# Designing an antibody Fv against an Smr domain-containing protein

The target is an Smr domain-containing protein from Metamycoplasma salivarium, possibly a single domain of it. The site combines a helix, bearing both charged and nonpolar side chains, with the loop after it and the N-terminal segment.

Target sequence: MRWFNNKLDLHGANINKATSMVLNKFYDFDSYDYEDELVIVCGRGTGALILLVEQLLNENSYKYDYELNNYTFYIWKK

Starting Fv: VH: EVQLVESGGALVQPGRSLRLSCAASGFTVSDYDMHWVRQAPGKGLEWVSGIQWYDGSTGYADSVKGRFTISRDNAKNSLYLQVNSLRAEDTALYYCVKDLDADEDVPPPPGHFEYWGQGTLVTVSS VL: DIVMTQFPLSLPVTPGEPASISCRSSQSLLNKKGHNSLDWYLQKPGQSPQLLIYLASNRFSGVPDRFSGSGSGTDFTLKISRVEAEDVGVYYCMQNFKPDTFGQGTRLEIK

The predicted pose of the binder on its target:
């Protein structure tokens, strides 16, 4: 820690805010050995957050699975 | 101009509770990590609690876990510390602290105490 | 908790002379991104603390270049190349690798 919540909820965030939130969470997740799993919840929406998060995960080479029923990414360290 | 104004400190008996407040101006509280740091009279600095801007997650020093609760009110642009079950060792000047600015696209590592208020004094005495 | 130990605890100096303050952590402060999670703060008499150095070696905006930070892992140093009267106060190192903890403070005084 400092302190780390392994779950990030993007519900209600616009694309710019969500990008900032995700990149900050990636930095903390990579910088310390707090947790083995990161969980990002996108919500239903238009699907824009899902595409954003998928793009950011791929750009940063994370291992992940996406769960369609709850609009959630489950992420593990590289 | 950044300003942090703490209030709510008082002289209280052990076991009592207080609510410390920090009114912020010149920046949006929810855009930055915020902290409480305390200093006992004539002593050094002790980090007490923090709240992470991007997910609202909270952290506490072991000495205050279970007794203190940090929170923020984005509508009032304010930070709070609920201090319960106060002990003599909680006697201190309590500072509200703003973390260092983040880059719009790529945040810097957090945890650098950029601005400090003047503090609010809590005295716990029988 | 990470324990931060400062040396010396009291540092009398003559104006114009250099000063050096050491800080040792009980475990490495180097994160996986290559940053040393160590800051230096100055608390001048009667004032709130102010940030001097972050991430071991970066001077905060407005801090004079006579202040410099160095070190990595567990051993860190703050140096003042030529002490001025306005530098009087208590210097604290702080780690932010884990829940934040401060050193005991080093009181710099003019003798």
């Amino acid at each position: 820690m400092r302190w780390f919540n392994n779950k990030l909820d993007l519900h209600g965030a616009n694309i710019n805010k969500a990008t900032s939130m995700v990149l900050n969470k990636f930095y903390d997740f990579d910088s310390y050995d707090y947790e083995d799993e990161l969980v990002i919840v996108c919500g239903r929406g238009t699907g824009a957050l899902i595409l954003l998060v998928e793009q950011l995960l791929n750009e940063n080479s994370y291992k992940y699975d996406y769960e369609l029923n709850n609009y959630t990414f489950y992420i593990w360290k590289k | 101009e950044v300003q942090l104004v703490e209030s709510g400190g008082a002289l209280v008996q052990p076991g009592r509770s207080l609510r410390l407040s920090c009114a912020a101006s010149g920046f949006t509280v929810s855009d930055y990590d915020m902290h409480w740091v305390r200093q006992a009279p004539g002593k050094g600095l002790e980090w007490v609690s923090g709240i992470q801007w991007y997910d609202g997650s909270t952290g506490y020093a072991d000495s205050v876990k279970g007794r203190f609760t940090i929170s923020r009110d984005n509508a009032k642009n304010s930070l709070y510390l609920q201090v319960n079950s106060l002990r003599a060792e909680d006697t201190a000047l309590y500072y509200c602290v703003k973390d260092l600015d983040a880059d719009e696209d790529v945040p810097p590592p957090p945890g650098h105490f950029e601005y400090w208020g003047q503090g609010t004094l809590v005295t716990v005495s029988s | 908790d990470i324990v931060m130990t400062q040396f010396p605890l009291s540092l009398p100096v003559t104006p114009g002379e250099p000063a050096s303050i050491s800080c040792r952590s009980s475990q490495s402060l180097l994160n996986k991104k290559g940053h040393n999670s160590l800051d230096w703060y100055l608390q001048k008499p009667g004032q709130s603390p102010q940030l001097l150095i972050y991430l071991a070696s970066n001077r905060f905006s407005g801090v004079p270049d006579r202040f410099s930070g160095s070190g990595s892992g567990t051993d860190f140093t703050l140096k003042i190349s030529r002490v001025e009267a306005e530098d009087v106060g208590v210097y604290y190192c702080m780690q932010n690798f884990k829940p934040d903890t401060f050193g005991q403070g080093t009181r710099l005084e003019i003798k």

Every structure and outcome here is computed, and none comes from a binding measurement. Numbering is sequential along each chain rather than by an antibody scheme. Each round alters the best design so far, the incumbent, and is judged against it.

## Round 1

What do heavy-chain P108S and light-chain P99L do?

Result: Predicted affinity rises, and the variant becomes the incumbent. Light-chain P99 rests against target R2, whereas leucine makes a backbone-to-backbone hydrogen bond with R2 and contacts W3. Unlike proline, leucine has a backbone NH to donate, which may help. Heavy-chain S108 only grazes target Y27. Elsewhere, heavy-chain W53 gains contact with target S20, and light-chain F97 a backbone hydrogen bond with target M1.

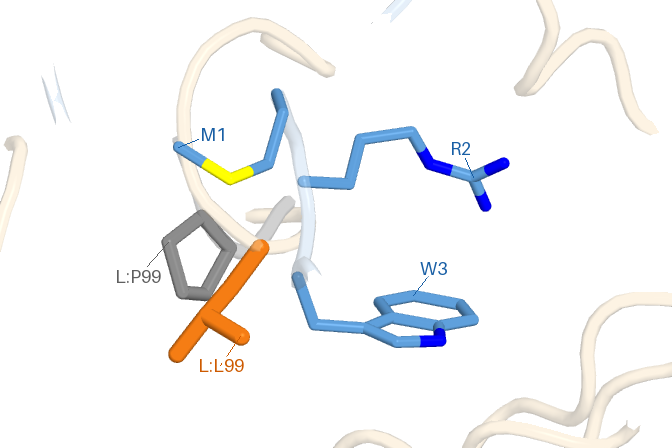
Light-chain P99L, with the old side chain gray, the new one orange and target M1, R2 and W3 blue. In every panel, a dashed line is a polar contact in that particular model; only those that persist from model to model count as bonds in the text.

## Round 2

How do heavy-chain D101N and light-chain H35E fare?

Result: The pair is predicted to be advantageous and is kept. Glutamate retains the histidine's hydrogen bond to target Y27 but not its packing, and light-chain K33 loses its salt bridge to target D30. Heavy-chain position 101 has no stable contact either way, so the contacts do not explain the gain.

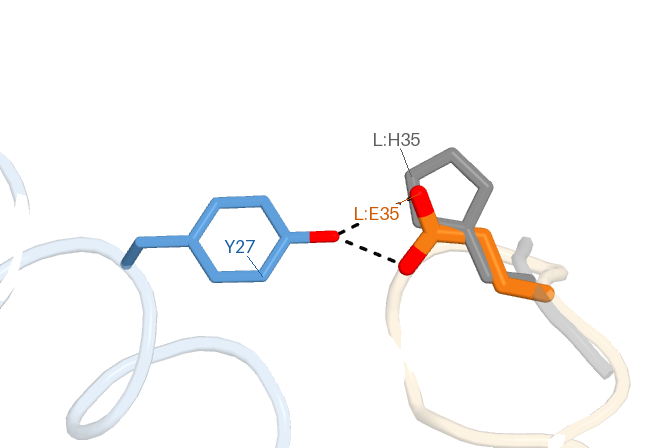
Light-chain H35E beside target Y27.

## Round 3

What follows from heavy-chain D55Y and T58I?

Result: Predicted affinity falls sharply, and the incumbent stays. Heavy-chain D55 ordinarily pairs with target K25, while T58 just brushes target W3. Tyrosine cannot supply that salt bridge, a possible cause, but the variant cannot be placed reliably, so its contacts are unknown.

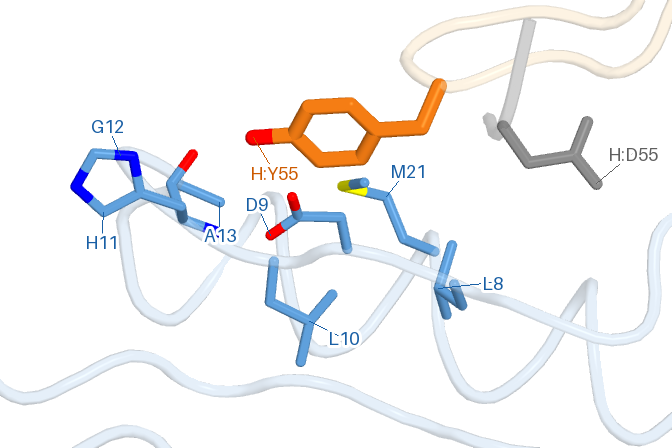
Heavy-chain D55Y laid onto the earlier design's pose, near target L8 through A13 and M21.

## Round 4

What happens with heavy-chain P107S and G111D?

Result: The modelled interface deteriorates, and both are dropped. Heavy-chain P107 lies across target L23, N24 and Y27, whereas serine hardly reaches Y27, and heavy-chain P109 loses its packing there too. Heavy-chain D111 forms a salt bridge with target R2, but light-chain D100 loses its own. The variant seems to give up helix packing while merely exchanging charge pairs.

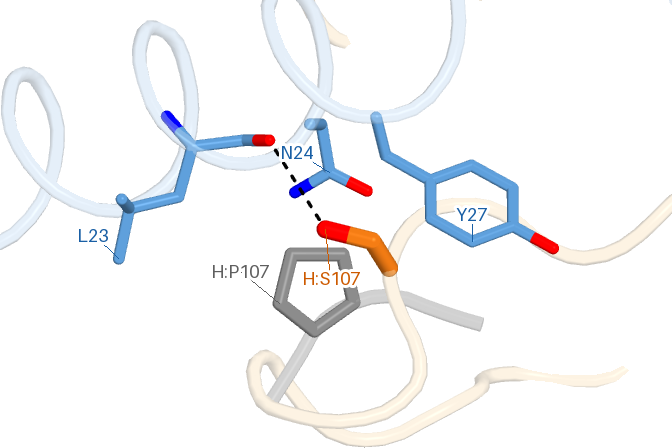
Heavy-chain P107S with target L23, N24 and Y27.

## Round 5

What does heavy-chain Y54R do alone?

Result: The variant is a poorer predicted binder and is set aside. Tyrosine lies against target M21, N24 and K25 and hydrogen-bonds to D28. Arginine keeps that packing and forms a salt bridge with D28, but brings positive charge close to K25. Repulsion, or losing the aromatic ring, plausibly outweighs the new bridge.

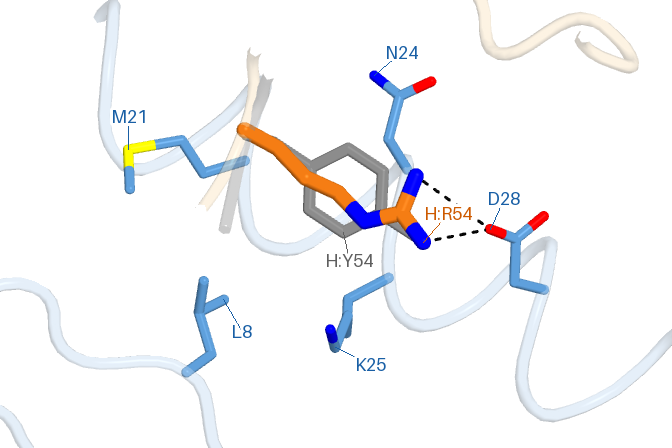
Heavy-chain Y54R among target M21, N24, K25 and D28.

## Round 6

How do light-chain K98D and D100F affect the design?

Result: They are predicted to be damaging, and neither is kept. Light-chain D98 contacts target M1 and hydrogen-bonds to its backbone, where lysine only skims M1 and R2. Phenylalanine meets target W3 but removes the aspartate's salt bridge to R2, which may be worth more than the added contacts.

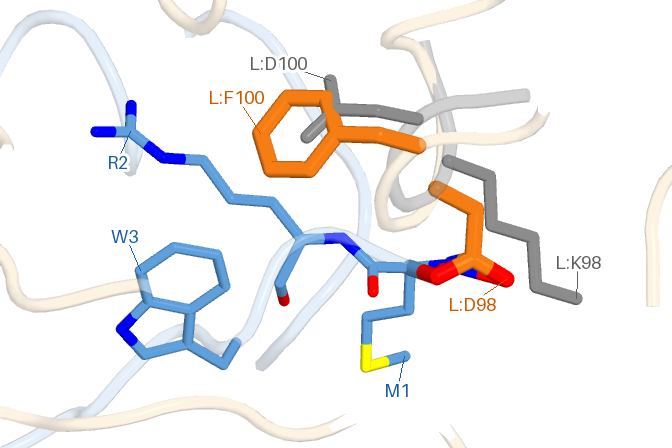
Light-chain K98D and D100F near target M1, R2 and W3.

## Round 7

What about heavy-chain V106P with light-chain D100E?

Result: Predicted affinity falls, so the incumbent remains. Heavy-chain position 106 makes no lasting contact in either form. Glutamate preserves the charge yet loses the salt bridge to target R2, which now engages heavy-chain Y60 and D62, close to the like-charged K65. Heavy-chain S57 also loses a backbone hydrogen bond to target W3. Side-chain length may matter alongside charge.

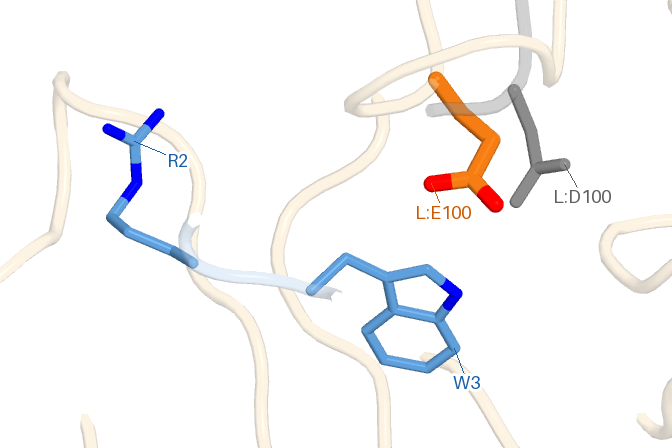
Light-chain D100E with target R2 and W3.

## Round 8

What comes of light-chain N31A and L99W?

Result: This is a poorer predicted binder and goes no further. Alanine loosens the asparagine's contact with target Y32. Tryptophan lies against target M1 and W3, but the leucine's backbone hydrogen bond with R2 disappears, perhaps because the bulky ring shifts the backbones. Either loss could contribute.

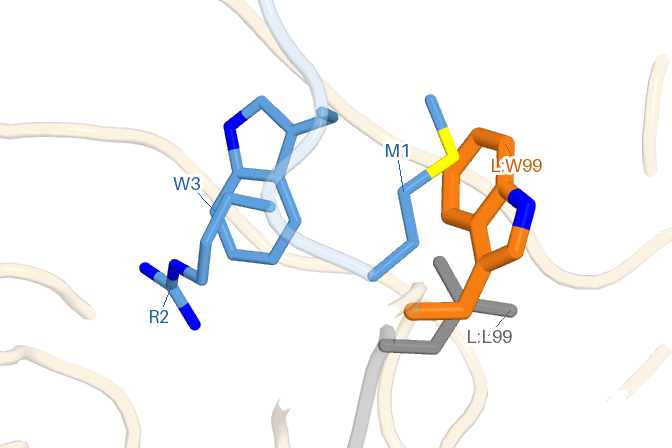
Light-chain L99W beside target M1, R2 and W3.

## Round 9

How does the design respond to heavy-chain Q52K and light-chain S37G?

Result: The pair is predicted to be tolerated, with little change, and is not adopted. Lysine keeps the glutamine's contact with target W3 and adds a salt bridge to D28, but sits near the positive R2. Glycine removes a faint contact with target Y32. Gains and costs may cancel.

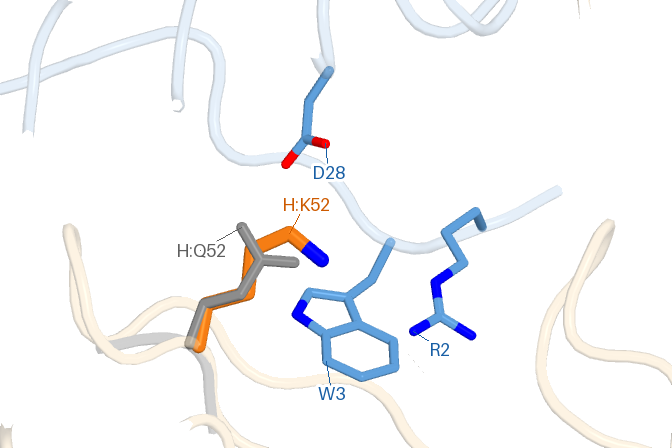
Heavy-chain Q52K with target R2, W3 and D28.

## Round 10

What is the effect of heavy-chain D105L?

Result: The modelled interface improves, giving a new incumbent. Aspartate scarcely reaches target L23, whereas leucine settles against T19 and S20. Neighbouring heavy-chain E104 gains a backbone hydrogen bond to target N24. The gain belongs to this one substitution, probably because a nonpolar side chain covers the helix surface without the cost of shielding a charge from water.

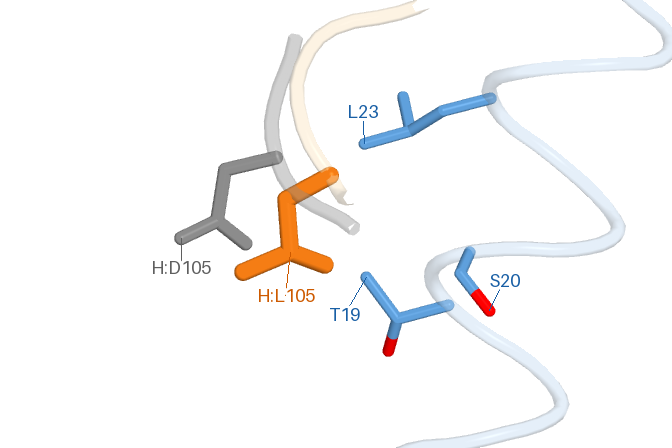
Heavy-chain D105L near target T19, S20 and L23.

## Round 11

What do heavy-chain A102D and light-chain L99D bring?

Result: Predicted affinity falls, and both are discarded. Heavy-chain position 102 stays in marginal contact with target N24. Light-chain D99 turns to target M1, giving up the leucine's backbone bond with R2 and packing against W3. Heavy-chain D103 also loses packing against target K17. A short, charged side chain may be a poor neighbour for the W3 ring.

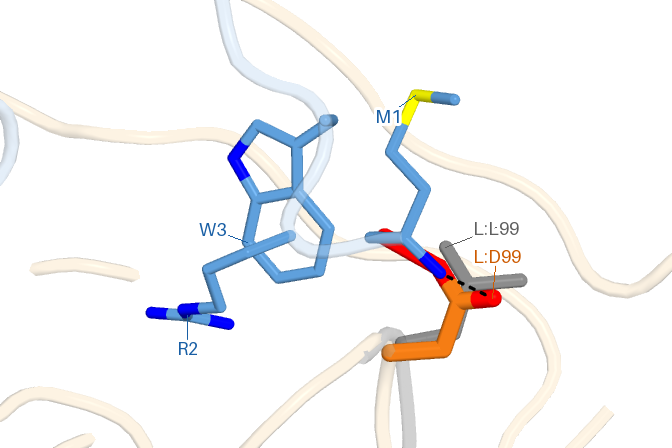
Light-chain L99D with target M1, R2 and W3.

## Round 12

How does heavy-chain Q52K fare alongside heavy-chain S57F?

Result: The variant is a better predicted binder and takes over as incumbent. Lysine replaces the glutamine's glancing contacts with a salt bridge to target D28. Phenylalanine trades the serine's hydrogen bond to target W3 for packing across W3, F4 and N5. Since Q52K brings no net gain in round 9, the ring may be the main contributor, but neither substitution is tested alone.

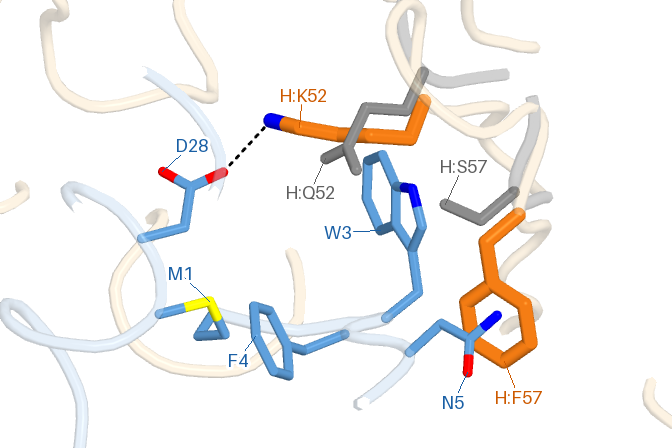
Heavy-chain S57F and Q52K with target W3, F4, N5 and D28.

## Round 13

What happens with heavy-chain F57L and light-chain F97M?

Result: Together they are predicted to be damaging, so both phenylalanines stay. Leucine still touches target W3, F4 and N5, and methionine keeps the packing against target Y32 and the backbone hydrogen bond to Y34. These contacts leave the decline unexplained, though flat rings may fit such aromatic surroundings better than flexible chains.

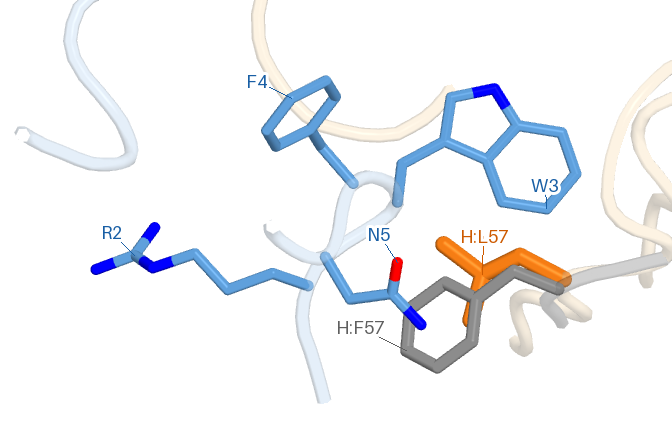
Heavy-chain F57L beside target W3, F4 and N5.

## Round 14

What follows from heavy-chain D103A and light-chain D100P?

Result: The modelled interface deteriorates severely, and the pair is rejected. Heavy-chain D103 rests against target K17, forms a salt bridge with it and hydrogen-bonds to S20, while alanine hardly reaches either. Proline abolishes the light-chain salt bridge to target R2. Losing charge pairs in two separate regions probably accounts for the large drop.

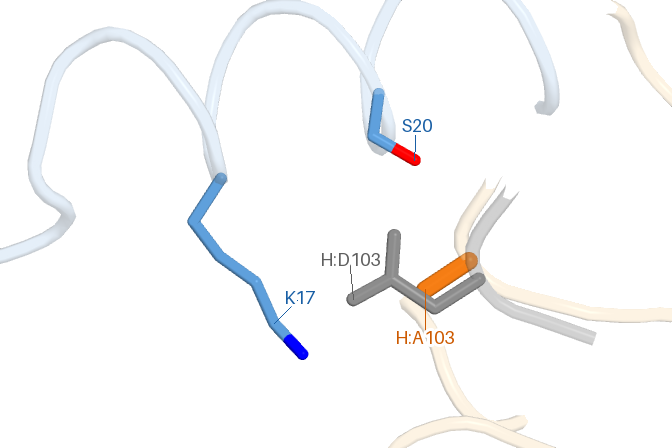
Heavy-chain D103A with target K17 and S20.

## Round 15

What if heavy-chain D103A is paired with light-chain N58I?

Result: Predicted affinity falls, leaving the incumbent in place. Alanine again forfeits the bonds to target K17 and S20. Light-chain position 58 has no consistent target contact before or after, so D103A is the likelier cause, although an indirect effect of isoleucine remains possible.

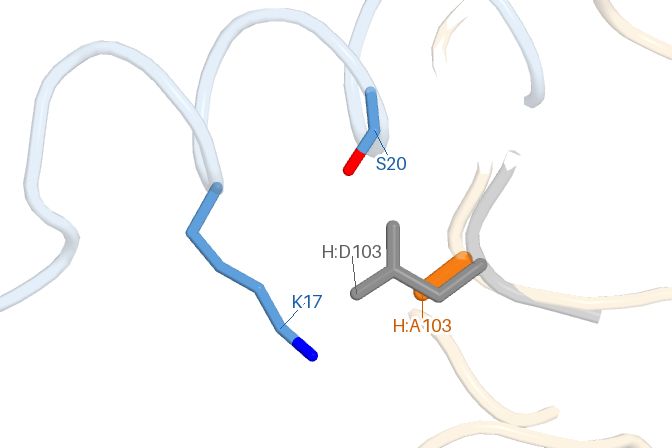
Heavy-chain D103A near target K17 and S20.

## Round 16

How does heavy-chain D103A do with light-chain K98D?

Result: The variant is a poorer predicted binder and is not retained. Alanine manages a backbone hydrogen bond to target S20 but cannot pair with K17. Light-chain D98 presses against target R2, which lysine only grazes, yet this apparently fails to compensate.

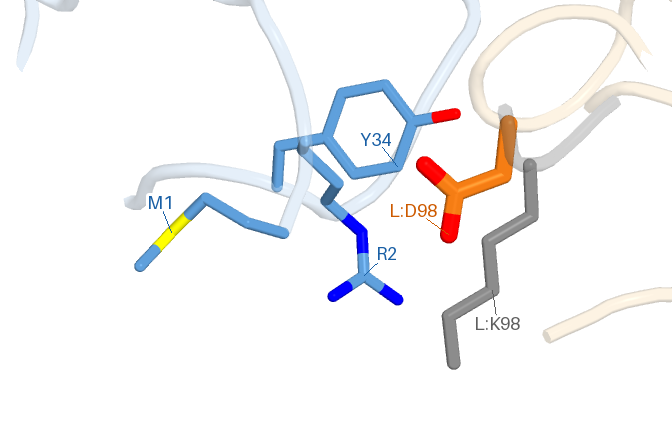
Light-chain K98D with target M1, R2 and Y34.

## Round 17

What do heavy-chain G50S and K52I do?

Result: They are predicted to be highly damaging, and the incumbent holds. Serine contacts target W3 more fully than glycine, and isoleucine also meets W3, in place of the lysine's salt bridge to D28. Meanwhile, heavy-chain H35 loses target W3, and light-chain D100 loses its bridge to target R2. Crowding around W3 may displace the N-terminal segment.

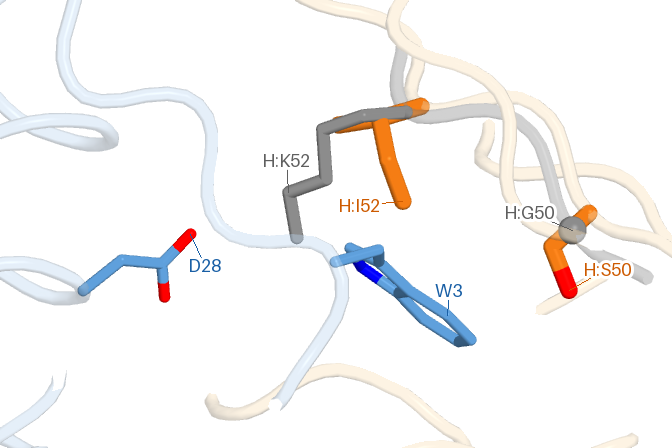
Heavy-chain K52I and G50S with target W3 and D28.

## Round 18

What comes of heavy-chain D99S and P110N?

Result: Predicted affinity falls steeply, and neither is kept. Asparagine loses the proline's contact with target R2, while heavy-chain position 99 has no stable contact in either design. Further along CDR-H3, heavy-chain D103 loses its bonds to target K17 and S20, and heavy-chain L105 leaves S20. These remote losses suggest a change in loop shape.

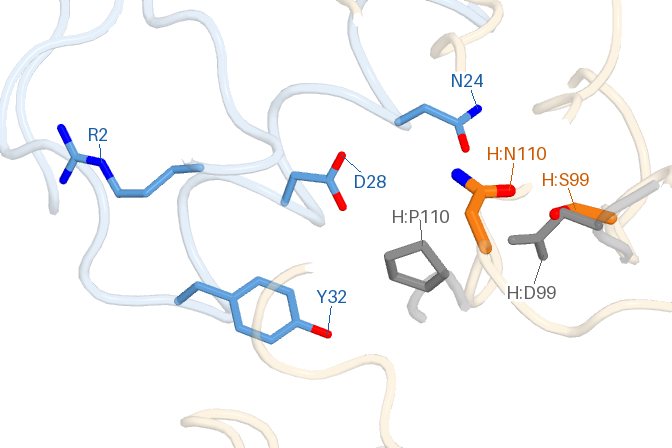
Heavy-chain P110N and D99S with target R2, N24, D28 and Y32.

## The resulting design

The overall best is the round 12 design, a far better predicted binder than the start, with a confidently modelled interface. It carries heavy-chain Q52K, S57F, D101N, D105L and P108S, plus light-chain H35E and P99L.

Final Fv: VH: EVQLVESGGALVQPGRSLRLSCAASGFTVSDYDMHWVRQAPGKGLEWVSGIKWYDGFTGYADSVKGRFTISRDNAKNSLYLQVNSLRAEDTALYYCVKDLNADELVPSPPGHFEYWGQGTLVTVSS VL: DIVMTQFPLSLPVTPGEPASISCRSSQSLLNKKGENSLDWYLQKPGQSPQLLIYLASNRFSGVPDRFSGSGSGTDFTLKISRVEAEDVGVYYCMQNFKLDTFGQGTRLEIK

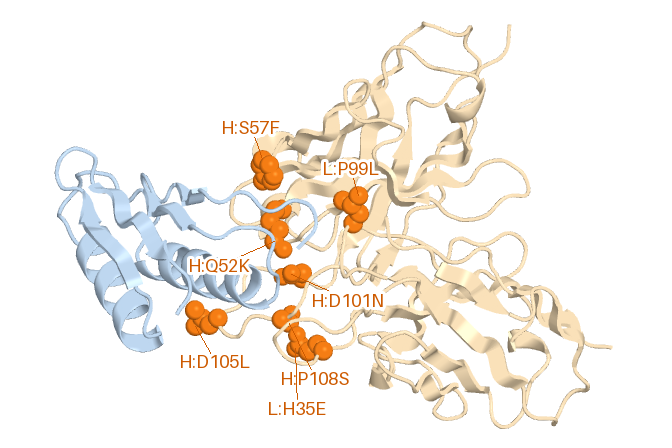
The whole final complex, with the target pale blue, the binder pale orange and side chains that differ from the start as orange spheres.

## What does this target want from a binder?

The predictions favor precisely placed charges: aspartates at heavy-chain 103 for target K17, heavy-chain 55 for target K25 and light-chain 100 for target R2, with lysine at heavy-chain 52 for target D28. Along the helix, they favor tyrosine at heavy-chain 54, leucine at 105 and proline at 107. Phenylalanine suits heavy-chain 57, against target W3 through N5, and light-chain 97, against target Y32. At light-chain 99, leucine fares best of the residues tried.

The predictions disfavor removing those salt bridges, lengthening light-chain D100, placing positive charge beside target K25, crowding target W3 and replacing heavy-chain D99 and P110, which may shape CDR-H3. Only heavy-chain positions 54 and 105 are tested singly, so the other preferences are inferred from paired substitutions.